Minibinder designs against a YlbF family regulator

The surface covered by the binder was a long, mostly helical face of a YlbF family regulator from Bacillota, with aliphatic and aromatic side chains lying among acidic and amide groups. The binder had 76 residues, forming three helices and a C-terminal tail.

Target sequence: MENSYREVLKEVDHLVAIIEQSEEYQTYRSLEDKMFQNKELMRVIREIKKKEQELAKKEQFGTSSEKEKKEFQELIAKLEEFPIYQEYQIRQEELNDQFQTILATLNHYFDNK

Starting binder: SSSLVEEISAVLRRIFRIIEKSVKNSKGSKREYKTPRELVEEFAKVSGRSPEDVIAVLRDALARLVIKIIVKSRSQ

Here is the predicted structure of the unmutated complex.
């Protein structure tokens, strides 16, 4: 009973290990590491996060302007022009699609059993 | 890849075998549960857990492995 629950948790850990050891996940993590090593890219990301926090606070008080929102979108567009970020997005989408397939398999198991 | 999906599916089937065996042993009967939800709900009961927590462990483990959003993507 308690041992069975711990065994389920151990199999969940095994599930996570399979994912983390996969070539797909390791490629994604390698790209993420390379992005963190790109100083110009990281400068853009930090500026985006700062603007996002400022805009979120101003939206809470209704004081954000269309100019500020446009500047934020221009920073996003600049980020999306980095080739390494473009590749990161592609690999993230591919990995997420595989996980969505796995989630669908799990839901199907619940529906049919 | 299909290999990754196959490996994960095998582990999921193993998890449900463990759950089914645990529920049957706890009840002391040969009762058959018709749905996985009924089975998970009974397993959670005998384990002192909510059904939602048990299901969420499986789903959140899969989802958390992909969630590192450096910049929040556009909605849609």
């Amino acid at each position: 009973m308690e041992n069975s629950y711990r065994e389920v948790l151990k199999e969940v850990d095994h599930l996570v290990a399979i994912i983390e050891q996969s070539e797909e996940y390791q490629t994604y993590r390698s790209l993420e590491d390379k992005m963190f090593q790109n100083k110009e890219l990281m400068r853009v990301i930090r500026e985006i996060k700062k603007k996002e926090q400022e805009l979120a606070k101003k939206e809470q008080f209704g004081t954000s302007s269309e100019k500020e929102k446009k500047e934020f979108q221009e920073l996003i567009a600049k980020l999306e022009e980095f080739p390494i970020y473009q590749e990161y997005q592609i690999r993230q989408e591919e990995l997420n699609d595989q996980f969505q397939t796995i989630l669908a398999t799990l839901n199907h198991y619940f529906d049919n059993k | 890849s299909s290999s990754l999906v196959e490996e994960i599916s095998a582990v999921l089937r193993r998890i449900f075998r463990i759950i089914e065996k645990s529920v049957k042993n706890s009840k002391g009967s040969k009762r058959e549960y018709k749905t996985p939800r009924e089975l998970v709900e009974e397993f959670a009961k005998v384990s002192g857990r909510s059904p939602e927590d048990v299901i969420a462990v499986l789903r959140d483990a899969l989802a958390r492995l992909v969630i590192k959003i450096i910049v929040k993507s556009r909605s849609q």

All structures and binding effects here were computed and would need confirming by experiment. Each candidate carried several swaps in the binder and was compared with the baseline, the best design up to that point.

Candidate 1. Ser9Thr, Val11Tyr and Ser47Leu: predicted binding deteriorated sharply versus the starting design. Val11, on the first helix, had rested against the target's Glu11, His14 and Leu15, while both serines only grazed the target. The candidate could not be placed reliably. A tyrosine ring may have been too large for the valine's space, though the swaps could not be separated.

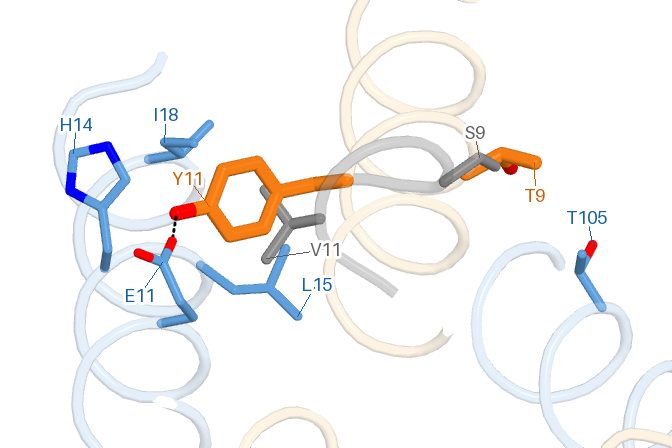
Val11Tyr and Ser9Thr near the target's Glu11, His14, Leu15 and Thr105, with old side chains gray, new ones orange and target residues blue. Each close-up shows one of several predicted models, with close polar atoms joined by dashes; the discussion ignores those that don't recur across predictions.

Candidate 2. When Ile15Tyr, Thr35Glu and Leu62Trp were put into the binder, predicted affinity fell steeply. Ile15, on the first helix, had met the target's Glu11 and Val12, and Leu62, on the third, had brushed its Phe99. Loop residue Thr35 had no lasting contact. No dependable complex emerged, perhaps because the large aromatics crowded the interface.

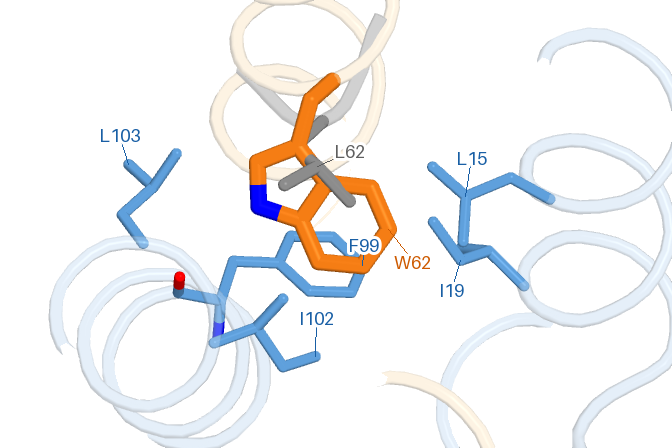
Leu62Trp, laid onto the earlier pose, near the target's Leu15, Ile19, Phe99, Ile102 and Leu103.

Candidate 3. Once Ile15Met and Thr35Val were introduced, the modelled interaction weakened. The binder's position was again uncertain. Since Thr35 had no regular partner, the likelier cause was replacing the branched Ile15, beside the target's Glu11 and Val12, with a longer, more flexible chain.

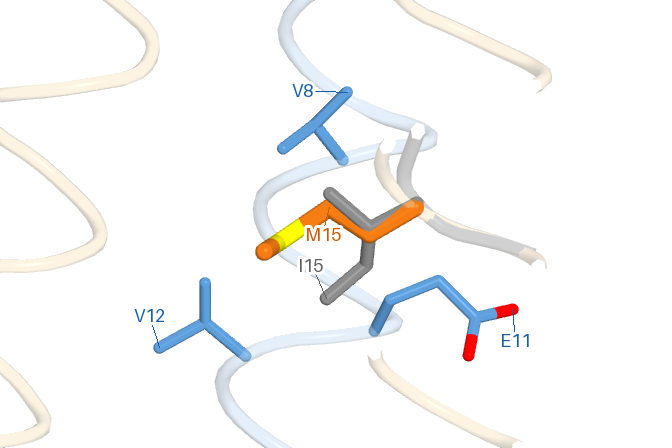
Ile15Met beside the target's Val8, Glu11 and Val12.

Candidate 4. Pro36Ala with Ile67Pro tended to improve predicted binding by a wide margin. Ala36 kept the proline's contact with the target's Phe110. In the tail, Ile67 had found no stable partner, whereas Pro67 lay against the target's Tyr28 and Gln92. The backbone hydrogen bond of the binder's Lys68 moved from the target's Tyr88 to Glu32. Proline restricts the backbone and sits well against aromatic rings, so it may have settled the tail. Both swaps entered the baseline.

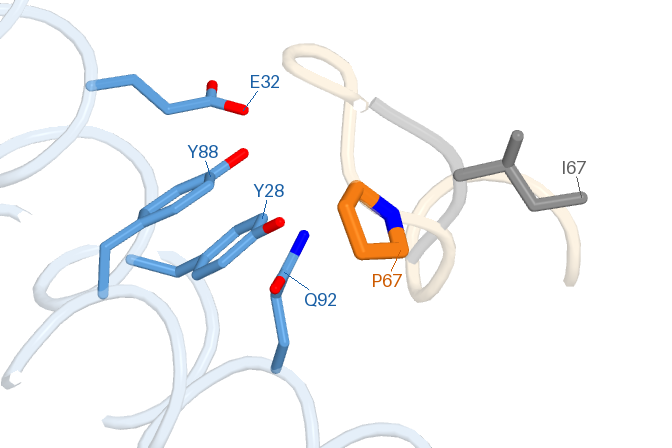
Ile67Pro among the target's Tyr28, Glu32, Tyr88 and Gln92.

Candidate 5. The Ile8Ala and Glu20Arg variant, set against the baseline, was predicted to be a roughly equivalent binder. On the first helix, Ala8 kept the target's Ile102 but no longer reached its Leu15 or Ile19. Arg20 gave up the glutamate's hydrogen bond to the target's Tyr109 and salt bridge to Lys113. New contacts from the binder's Leu4, Val11 and Arg13 may have compensated. The baseline stood.

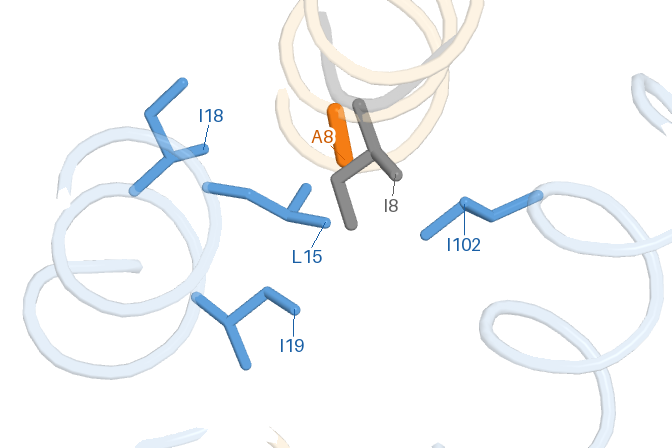
Ile8Ala facing the target's Leu15, Ile18, Ile19 and Ile102.

Candidate 6. With Arg13Gln, Glu20Leu and Leu62Asp made, the binder was expected to grip far more loosely than the baseline. None of the new side chains held a contact. Arg13 had been marginal, and Glu20's bonds had disappeared in candidate 5 without a net cost. That pointed to Asp62, which lost the leucine's contact with the target's Phe99 and brought a charge to a hydrophobic patch.

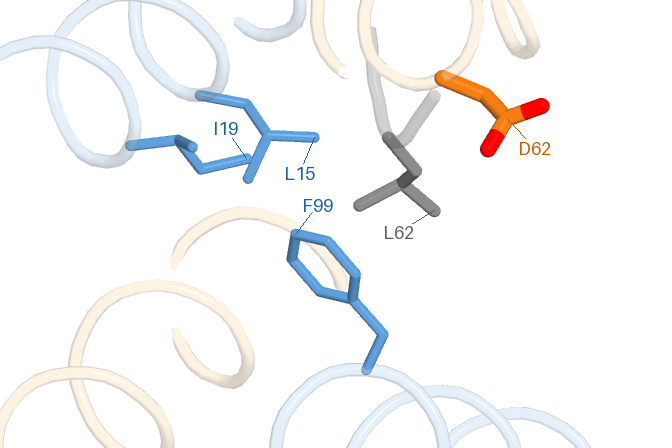
Leu62Asp near the target's Leu15, Ile19 and Phe99.

Candidate 7. Leu58Ile, Leu62Ile and Leu65Arg: computed binding improved over the baseline. The binder shifted, and its third helix engaged more broadly. Ile58 went from the leucine's glancing contact with the target's Val12 to its Leu106 and Phe110, and Ile62 exchanged Phe99 for the target's Leu15, Ile102 and Leu103. Arg65 retained the target's Ile19, added Val16, Tyr25 and Phe99, and formed a salt bridge with its Glu20. Arginine's long stem and charged tip plausibly suited this hydrophobic patch with an acidic rim. All three swaps were carried forward.

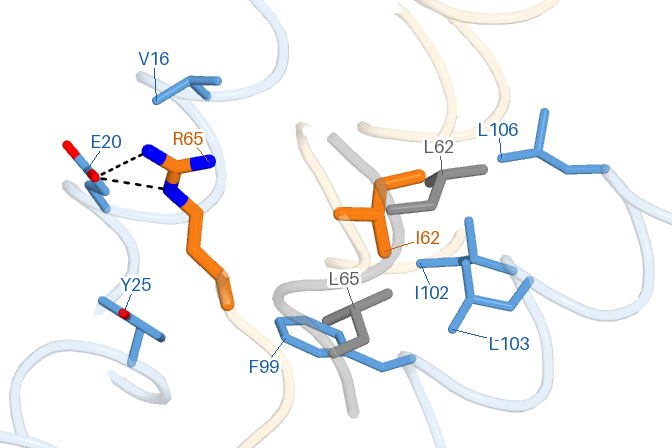
Leu65Arg and Leu62Ile, with the old binder laid onto the new pose, near the target's Val16, Glu20, Tyr25, Phe99, Ile102 and Leu103.

Candidate 8. When Arg14Thr, Ile15Leu and Arg49Met went into the binder, predicted affinity fell. Thr14 lost the arginine's salt bridge to the target's Glu11 and hydrogen bond to His14. Leu15 kept the target's Glu11 but lost its Val8. In a loop, Met49 stayed against the target's Tyr5 without the old salt bridge to Glu2. Poorer charge pairing and poorer fit could both have contributed.

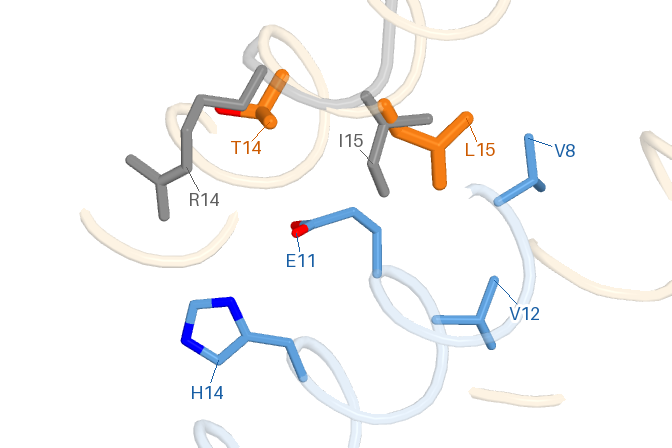
Ile15Leu and Arg14Thr opposite the target's Val8, Glu11, Val12 and His14.

Candidate 9. Once Ile19Gln, Val57Ile and Arg74Leu were introduced, the modelled interaction weakened greatly. No trustworthy placement was found. Val57, on the third helix, had nestled against the target's Leu9 and Val12, where an extra carbon may not have fitted. The binder's Ile19 and Arg74 had only skimmed the target, so their contacts explained little.

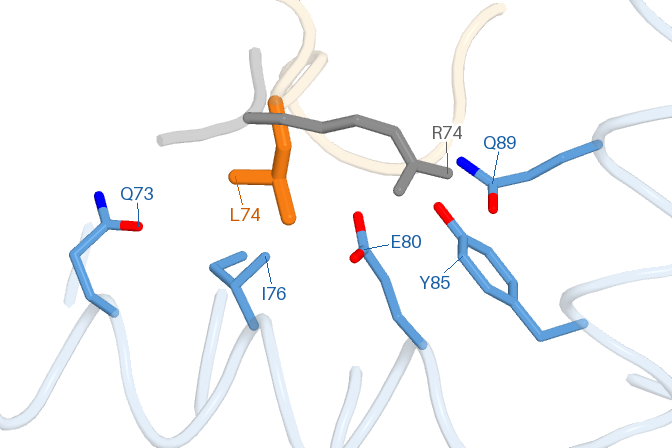
Arg74Leu near the target's Glu80, Tyr85 and Gln89.

Candidate 10. The tail swaps Pro67Val, Lys68Leu and Val71Pro tended to worsen predicted binding. Pro67 had by then been touching the target's Tyr28, Gln92, Leu95, Asn96 and Phe99. Lys68 had made backbone hydrogen bonds to its Tyr28 and Tyr88 and a salt bridge to Glu32, and Val71 had met its Leu79. None of the replacements kept a regular contact, suggesting that this stretch of tail had come loose.

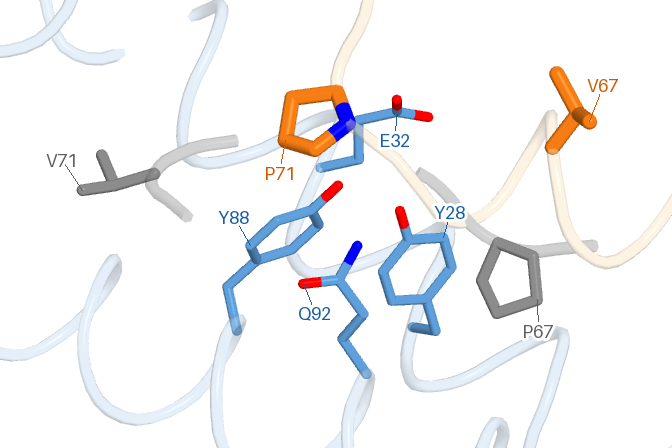
Pro67Val and Val71Pro, with the old binder laid onto the new pose, and the target's Tyr28, Glu32, Tyr88 and Gln92.

Candidate 11. The Leu4Val, Arg37Glu and Ile70Gln variant was a much weaker predicted binder than the baseline. Position 4 moved from the target's Ile18 to its Ser22. On the second helix, Glu37 lost the arginine's contact and hydrogen bond with the target's Phe110. In the tail, Gln70 abandoned the target's Met35, Ile45 and Tyr88, along with a backbone hydrogen bond to Lys49. A polar amide was probably a poor match for that nonpolar cluster.

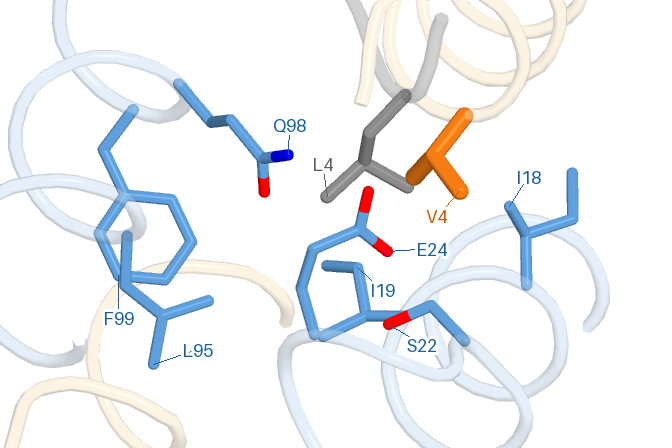
Leu4Val near the target's Ile18, Ile19, Ser22 and Glu24.

Candidate 12. With Ile15Asn, Ile55Met and Arg74His made, the binder was expected to hold the target far more loosely. The complex could not be modelled with confidence. Ile15 had lain against the target's Val8 and Glu11, Ile55 against its Phe110, and Arg74 at the fringe. As with the earlier swaps at position 15, losing the isoleucine's shape was a plausible cause, though never isolated.

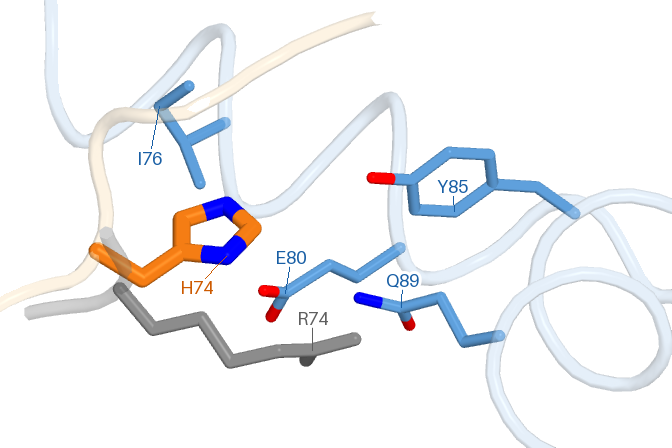
Arg74His near the target's Ile76, Glu80, Tyr85 and Gln89.

Candidate 13. Val40Ile, Ile62Leu and Pro67Val: predicted binding deteriorated versus the baseline. Ile40 still met the target's Phe110, and Leu62 kept the isoleucine's partners. Val67, however, retained only the target's Tyr28, and the binder's Lys68 lost its backbone hydrogen bond to that residue. With candidate 10, this suggested that proline's ring mattered more than hydrophobicity alone.

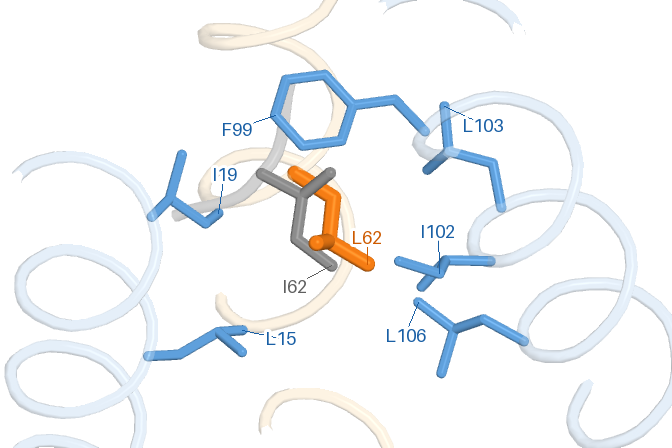
Ile62Leu among the target's Leu15, Phe99, Ile102 and Leu103.

Candidate 14. When Ile8Val, Thr35Ser and Ile55Lys were put in, predicted affinity rose. The binder's Val8 kept the target's Leu15 and Ile102, while the target's Ile19 passed to the binder's Leu4. Ser35 just reached the target's Lys113. Lys55 preserved the contact with the target's Phe110, presumably through its hydrocarbon stem, and the binder's Arg59 joined it there. These modest changes did not single out a cause. All three swaps entered the baseline.

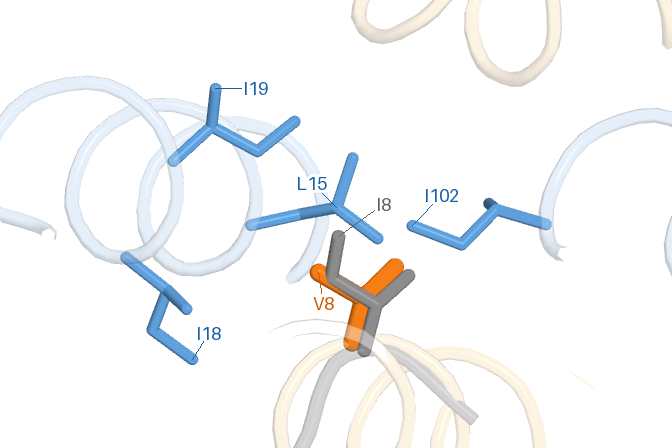
Ile8Val facing the target's Leu15, Ile18, Ile19 and Ile102.

Candidate 15. Once Arg13Trp, Phe16Thr and Arg37His were introduced, the modelled interaction persisted essentially unaltered. Trp13 found no partner. Thr16 kept the target's Tyr109 but lost its Leu106 and Phe110, while His37 traded marginal contacts for the target's Lys113. Losing the phenylalanine may have been tolerable because the binder's third helix also covered that patch. The swaps were not kept.

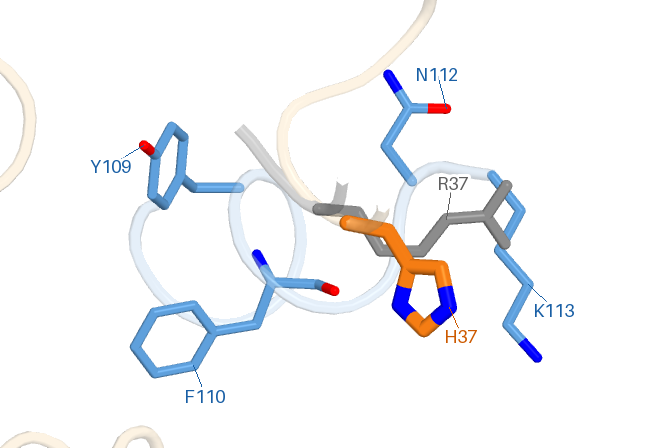
Arg37His beside the target's Tyr109, Phe110, Asn112 and Lys113.

Candidate 16. Val5Thr, Ser22Ala and Ala36Phe together tended to leave predicted binding alone. Thr5 kept the target's Ile102 and formed hydrogen bonds with its Gln98, while Ala22 lost the serine's hydrogen bond to the target's Ser4. Phe36 met the target's Tyr109, as alanine had. The polar gain and loss may have cancelled, and the baseline remained.

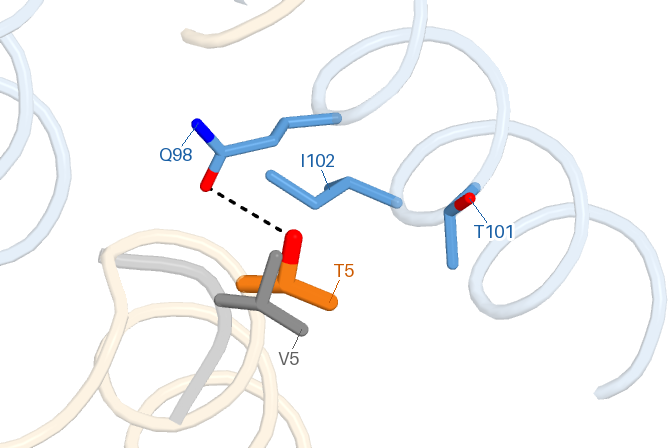
Val5Thr beside the target's Gln98, Thr101 and Ile102.

Candidate 17. The Ala36Ser, Arg65Tyr and Lys68Ala variant was predicted to bind about as well as the baseline. Ser36 added a hydrogen bond to the backbone of the target's Tyr109. Tyr65 covered the arginine's patch and replaced the salt bridge to the target's Glu20 with a hydrogen bond, apparently offering a similar nonpolar body and polar tip. Ala68 kept the backbone bond to the target's Tyr88 but lost the one to Tyr28. Nothing was carried forward.

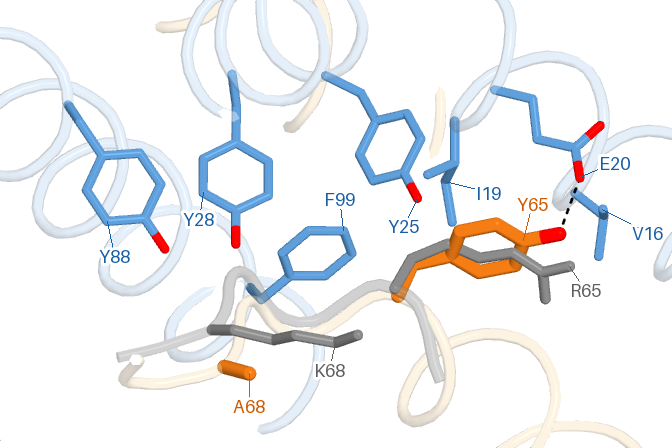
Arg65Tyr and Lys68Ala with the target's Val16, Glu20, Tyr25, Tyr28, Tyr88 and Phe99.

Candidate 18. With Val5Leu, Arg65Lys and Lys68Glu made, the expected grip was looser than the baseline's. Leu5 exchanged the target's Gln98 for Thr101. Lys65 kept the salt bridge but lost the target's Val16, which both arginine and tyrosine had reached. Glu68 moved a backbone bond from the target's Tyr28 to Gln92, and its charge may have been unwelcome near the target's Glu32.

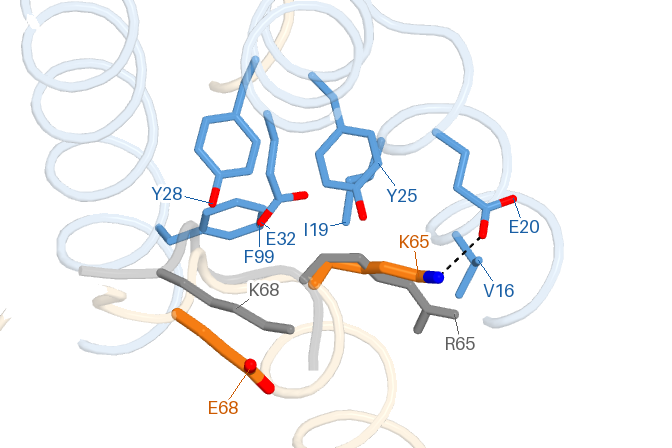
Arg65Lys and Lys68Glu with the target's Val16, Glu20, Tyr25, Tyr28 and Glu32.

Candidate 19. Ser1His, Phe16Met and Ile18Ala: predicted binding deteriorated sharply versus the baseline. Position 1 remained free. Met16 lost the target's Leu106, and Ala18 still met its Glu7 and Val8. The binder shifted, and its Val5 and Val11 lost target contacts. Since threonine had been tolerated at position 16, reduced bulk at position 18 may have unseated the first helix, though the contacts did not settle this.

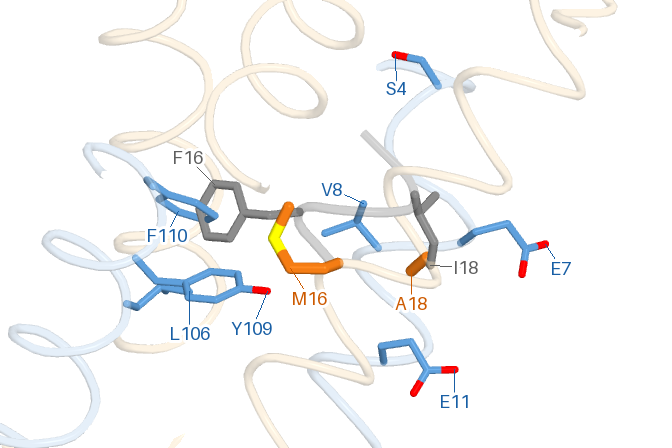
Ile18Ala and Phe16Met with the target's Glu7, Val8, Leu106, Tyr109 and Phe110.

The best design was candidate 14, which combined Ile8Val, Thr35Ser, Pro36Ala, Ile55Lys, Leu58Ile, Leu62Ile, Leu65Arg and Ile67Pro. It was predicted to bind far better than the start, with a confidently modelled interface.

Final binder: SSSLVEEVSAVLRRIFRIIEKSVKNSKGSKREYKSARELVEEFAKVSGRSPEDVKAVIRDAIARRVPKIIVKSRSQ

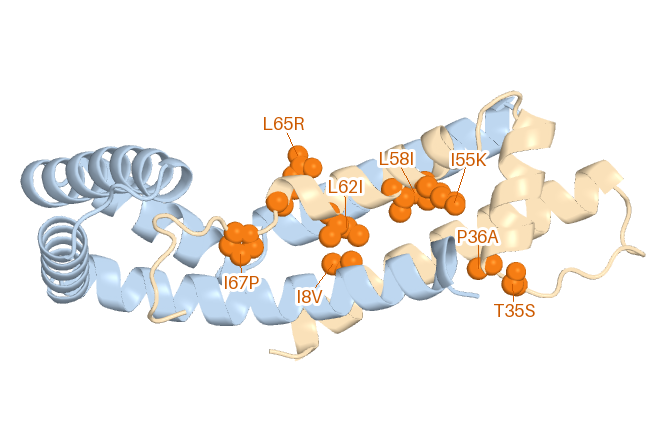
The final complex, with the target pale blue, the binder pale orange and the side chains that differ from the start as orange spheres.

The predictions favored aliphatic side chains along the target's hydrophobic face: binder Val11, Ile15 and Ile18 against the target helix bearing Val8, Glu11 and Leu15, with Arg14 pairing with that glutamate. On the binder's third helix, they favored Val57 against the target's Leu9 and Val12, Ile58 against its Leu106 and Phe110, and Ile62 against its Leu15, Phe99, Ile102 and Leu103. Position 65 suited a large side chain with a polar tip, arginine or tyrosine, spanning the target's Val16 and Glu20. In the tail, they favored Pro67 against the target's Tyr28, backbone hydrogen bonds from position 68, and a nonpolar Ile70 against the target's Met35, Ile45 and Tyr88. Binder positions 8 and 36 tolerated more variety.

Because swaps always came in groups, the cautions were inferences. The predictions argued against replacing the binder's Ile15 or Pro67, placing large aromatics at positions 11 or 62, introducing acids at 62 or 68, shrinking Ile18, or making position 70 polar.